The target is Methyltransferase type 11 from Polynucleobacter necessarius.

Target sequence: MSFADATQLWNERFDREEFIFGKEPNEYLVDKATQYLKPEYKALCIADGEGRNGVWLAKQGMQVVGFDASDIALAKAKQFAKDNQAKVEYSFSDTDSFNWQKNTYDAVVGIFIQLADPEMRERIFKQTYEMLKPGGICILQGYTPKQLEYKTGGPSLIEHLYTEELS

Starting minibinder sequence: HREREPEVFGLLLRVDEEGDRRHVELELDASGGDLEEIKRIVNRFFEEAEEANRERRREERERRERERR

All structures and effects described here were computed, not measured.

Round 1 made the substitutions V8I, E37N and E48Q. Val8, on the binder's first strand, lay against target Phe112 and Gln141 to Tyr143, while on its helix Glu37 touched target Pro145 and Glu48 grazed target Lys126. Predicted affinity was essentially unaltered, so the starting design remained the parent. In a shifted pose, Ile8 lost Phe112 and Asn37 left Pro145, but Gln48 settled on target Glu122, Phe125 and Lys126. Gains and losses may have cancelled.

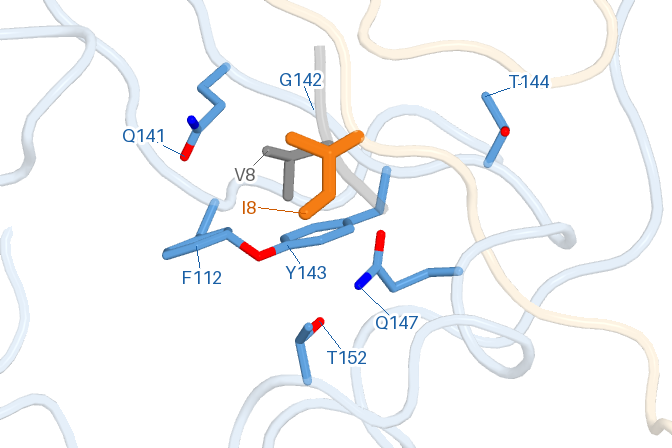
V8I near target Phe112, Gln141 and Tyr143, with the old side chain gray, the new one orange and target residues blue. Throughout, dashed lines are the polar contacts of just the one model drawn; the text follows the consensus of the predictions, so the two can differ.

Round 2 combined E7N, L11I and F45S. Binder strand residues Glu7 and Leu11 made backbone hydrogen bonds with target Thr144 and Leu140, and helix residue Phe45 rested on target Phe125 and Cys138. The prediction flagged little change in affinity, and the parent stayed. Both bonds survived and Ser45 still reached Phe125, which may explain the tolerance.

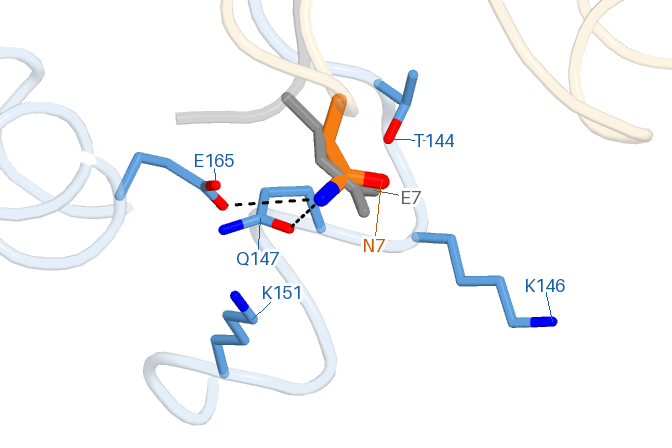
E7N beside target Thr144, Lys146 and Gln147.

Round 3 tried G10W, L11V and F45L. Binder Gly10, next to Leu11 on the strand, only brushed target Tyr28, Leu140 and Gln141. With these in place, the target was predicted to be engaged worse than by the parent. No reliable pose emerged. Tryptophan may have crowded the space around glycine, but its effect was not isolated.

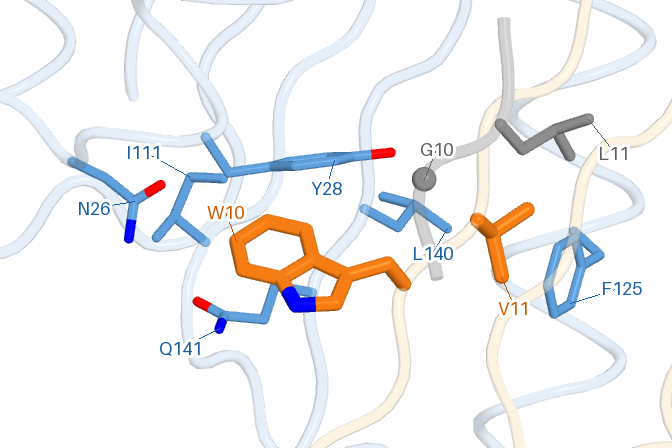
L11V and G10W with target Tyr28, Phe125, Leu140 and Gln141.

Round 4 introduced P6K, D16N and F45S. At opposite ends of the binder's first strand, Pro6 touched target Tyr143 and Gln147, and Asp16 touched target Gly135. Afterward, the complex showed about the same modelled binding, and the parent was kept. Lys6 formed a salt bridge with target Glu165 but approached the like charge of Lys151, possibly offsetting the benefit.

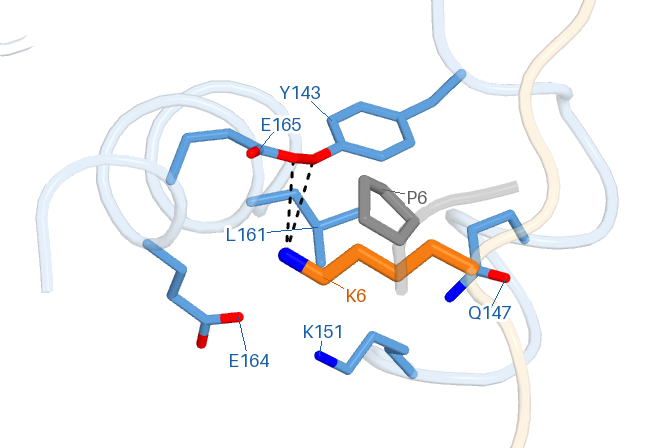
P6K among target Tyr143, Lys151 and Glu165.

Round 5 tested E48L alone, at the helix position where glutamate had grazed target Lys126. Predicted affinity improved, and this design became the parent. Leu48 packed against target Glu122, Phe125 and Lys126, and the pose shifted, bringing binder Leu13 onto target Cys138. Leucine probably suited the aromatic ring and the aliphatic stems of its charged neighbors better than a carboxylate did.

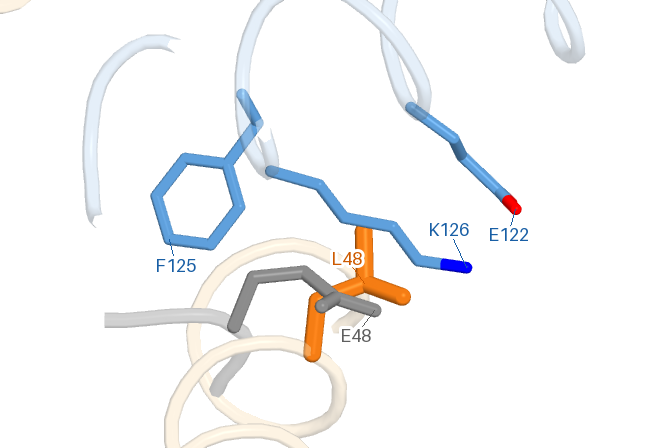
E48L facing target Glu122, Phe125 and Lys126.

Round 6 paired F9V with L48V, shortening the new leucine. On the binder strand, Phe9 had covered target Leu115 and Gly142 to Thr144. The pair was flagged as roughly neutral for predicted affinity and was not kept. Val9 retained only its backbone bond to Gly142, and Val48 lost target Glu122. New polar contacts from binder Arg21 and Arg22 may have compensated.

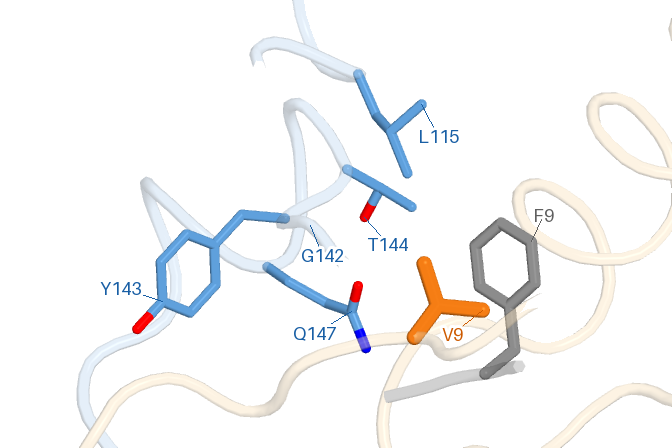
F9V near target Leu115, Gly142 and Tyr143.

Round 7 made E27R, E37H and N53L. Glu27, on the binder's second strand, formed a salt bridge with target Lys32 and a hydrogen bond to Tyr36; helix residues Glu37 and Asn53 met target Pro145 and Tyr129. With all three in place, predicted engagement was far worse than the parent's. No trustworthy pose was obtained, though repulsion between Arg27 and Lys32 was a plausible contributor.

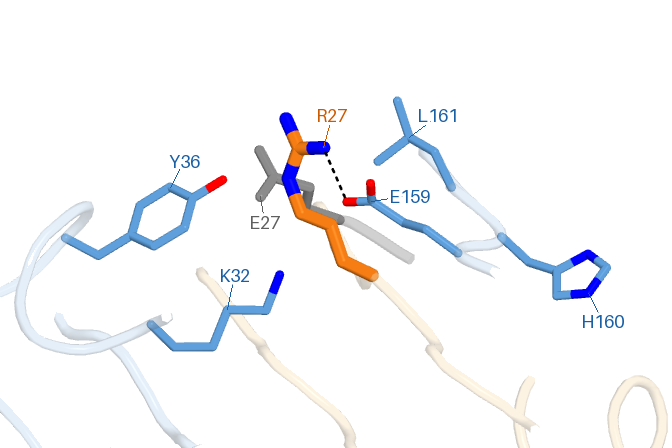
E27R with target Lys32 and Tyr36.

Round 8 placed E7P and L13M in the first strand, where Glu7 touched target Gln147 and Leu13 touched target Phe125 and Cys138. Computed binding was about unchanged, and the parent stood. Pro7 lay against target Gln147 and Tyr150, and Met13 extended to target Thr128 and Tyr129. The added packing brought no evident benefit.

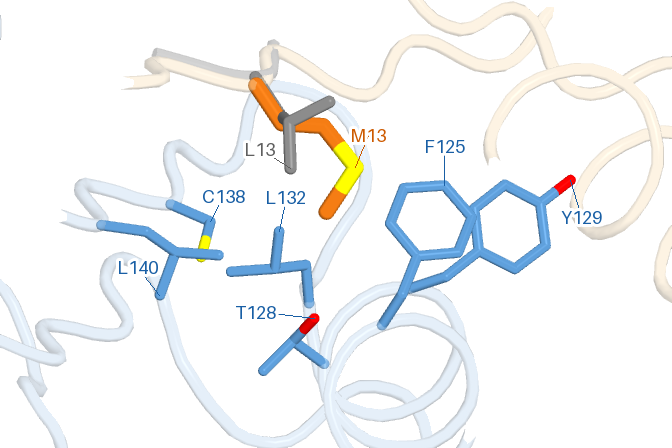
L13M among target Phe125, Thr128, Tyr129 and Cys138.

Round 9 tried P6I and V15I on the same strand. Pro6 rested on target Tyr143, and Val15 made backbone bonds with target Gly135 and Gly136. Predicted affinity improved, and both substitutions were carried forward. Ile6 kept Tyr143, while Ile15 added packing against target Tyr129 and Leu132. Better filling of that hydrophobic patch was a likely reason, although removing a strand proline could also have helped.

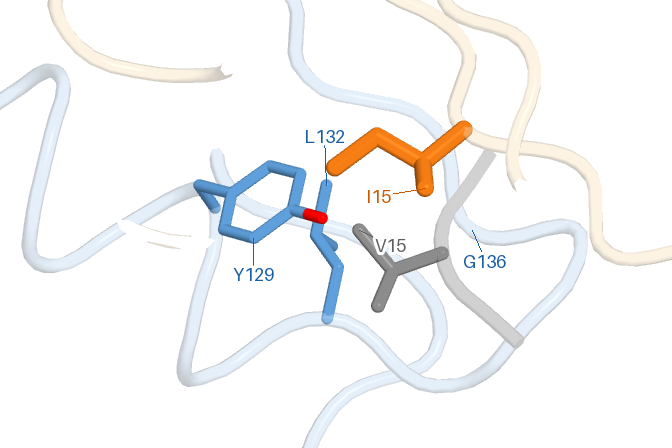
V15I beside target Tyr129, Leu132 and Gly136.

Round 10 combined E3M, E27S and N53D. In the binder, loop residue Glu3 had no stable partner, Glu27 paired with target Lys32, and Asn53 touched target Tyr129 and Leu166. The prediction flagged a large affinity loss. The pose moved, Met3 found target Tyr162, Asp53 kept only its Tyr129 hydrogen bond, and Ser27 lost the salt bridge. As in round 7, Glu27 and Asn53 changed together, so neither could be blamed alone.

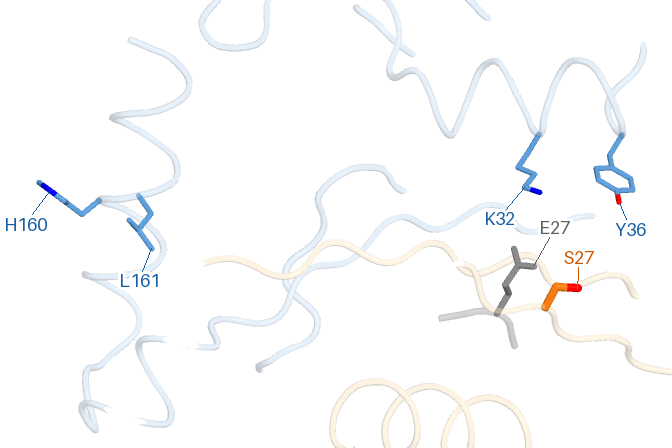
E27S near target Lys32 and Tyr36.

Round 11 tested D29E in a binder loop, where Asp29 lay against target Tyr28 and paired with Lys32. With glutamate there, the target was expected to be engaged worse than by the parent. Glu29 kept Tyr28 but lost the salt bridge and approached target Asp31. The extra methylene apparently misplaced the charge.

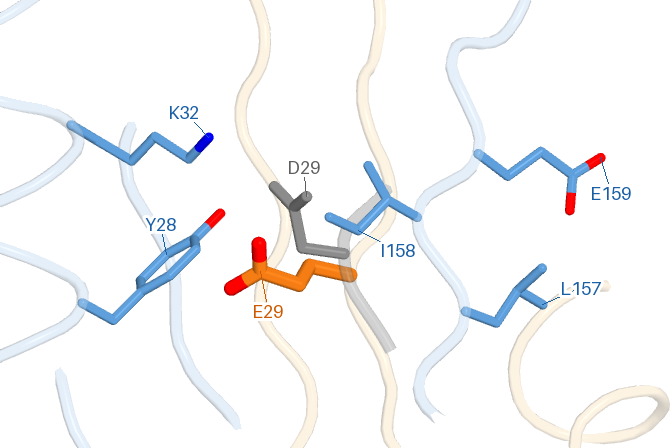
D29E with target Tyr28, Lys32 and Glu159.

Round 12 made L28N in the same loop. Binder Leu28 packed against target His160 and Tyr162 and shared a backbone bond with His160. Following the substitution, the complex showed severely impaired binding in the model. Asn28 merely grazed Tyr162, and the shifted pose cost the first strand its packing on target Phe125 and Cys138. Leucine probably anchored this parent's pose.

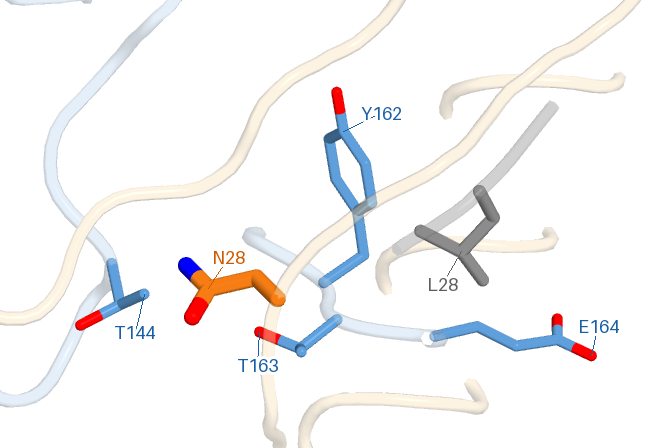
L28N near target Tyr162, Thr163 and Glu164, with the old binder laid onto the new pose.

Round 13 introduced E7D and V8S. Binder Glu7 bonded to the backbone of target Thr144 and touched Lys146, while Val8 lay on target Phe112 and Gln141. Predicted affinity was compromised. Asp7 traded its contacts for target Gln147, and Ser8 exchanged Phe112 for target Tyr143. Both new residues favor strands less than those they replaced, which may have loosened the pairing.

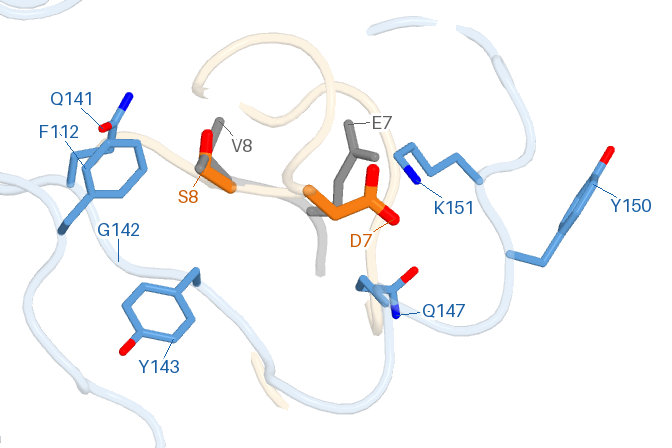
E7D and V8S near target Phe112, Gln141, Tyr143 and Gln147.

Round 14 tried G10M, where the strand glycine lightly touched target Tyr28, Leu140 and Gln141. It was flagged for a large loss of predicted affinity. Met10 reached target Tyr28, Gln141 and Leu157, but binder Val8, Leu12 and Asp29 each lost packing. Together with round 3, this suggested that bulk here disturbs the strand's seating.

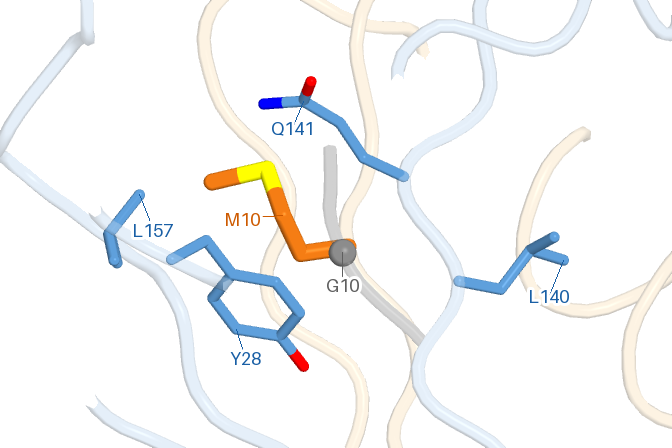
G10M among target Tyr28, Leu140, Gln141 and Leu157.

Round 15 combined L13M, R14L and L28N. Binder Leu13 sat on target Cys138, its neighbor Arg14 on target Tyr36 and Ile137, and Leu28 on target His160 and Tyr162. With these in place, the target was predicted to be engaged better, and this design became the parent. Met13 and Leu14 kept their predecessors' partners, Asn28 had no lasting contact, and a shifted pose added backbone bonds from binder Asp16 and Gly19 to target Gly135 and Tyr129. Leucine may have suited the nonpolar Tyr36 and Ile137 patch better than arginine. R14L was never tested alone, however, and the contrast with round 12 showed the importance of context.

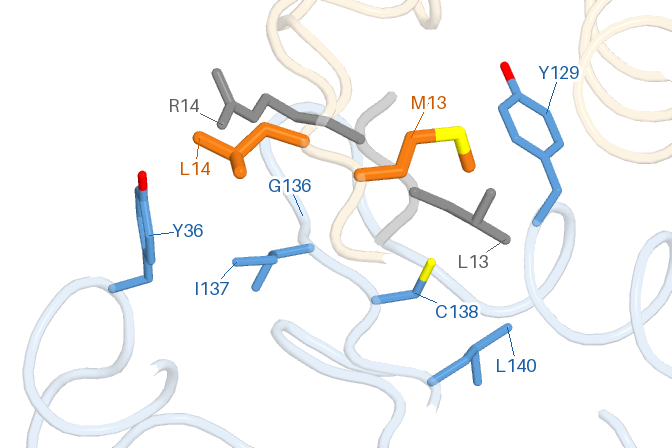
L13M and R14L with target Tyr36, Ile137 and Cys138.

Round 16 applied E7D, V8S and A49F. Binder Glu7 now formed a salt bridge with target Lys146, Val8 touched target Gln141, and helix residue Ala49 met target Tyr129. Following these substitutions, predicted binding was impaired. Asp7 kept the backbone bond to target Thr144 but lost the salt bridge, Ser8 made only glancing contacts, and Phe49 found no new partner. The strand pair, shared with round 13, was the likelier cause.

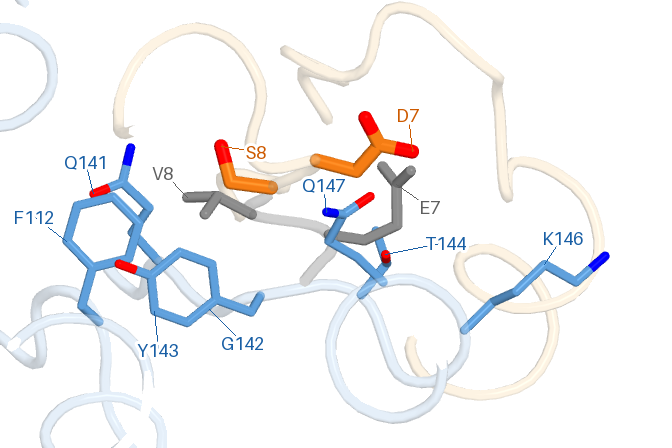
E7D and V8S beside target Gln141, Thr144 and Lys146.

The best design came from round 15 and carried P6I, L13M, R14L, V15I, L28N and E48L. It was predicted to bind far better than the start, with a confidently modelled interface.

Final sequence: HREREIEVFGLLMLIDEEGDRRHVELENDASGGDLEEIKRIVNRFFELAEEANRERRREERERRERERR

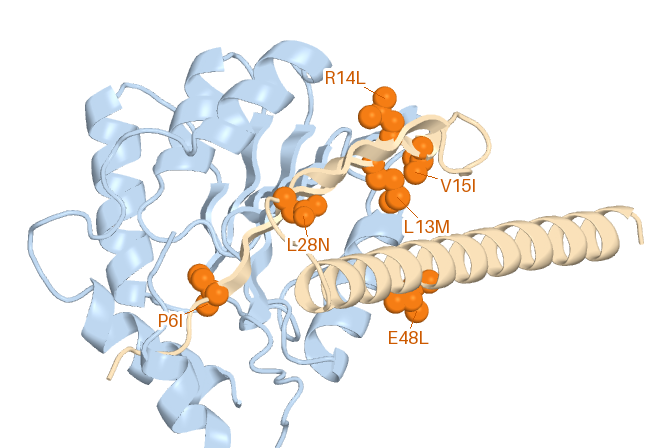
The final complex, with the target pale blue, the binder pale orange and side chains that differ from the start as orange spheres.

Overall, the predictions favored a binder strand, roughly positions 6 to 16, whose backbone pairs with the target between Gly135 and Thr144. They favored hydrophobic side chains at 6, 8 and 11 to 15, and glycine at 10. On the binder helix, they favored leucine at 48, joining Ile41 and Phe45 against target Phe125, with Ala49, Ala52 and Asn53 against target Tyr129. The binder's aromatic rings at 9 and 45 appeared replaceable in the neutral combinations. Near target Lys32, acidic binder residues seemed preferred, with Glu25 and Glu27 supplying the final salt bridges. The predictions argued against bulk at binder position 10, E7D with V8S, lengthening Asp29, and replacing Glu27 and Asn53 together. Giving up Leu28 was favored only alongside L13M and R14L.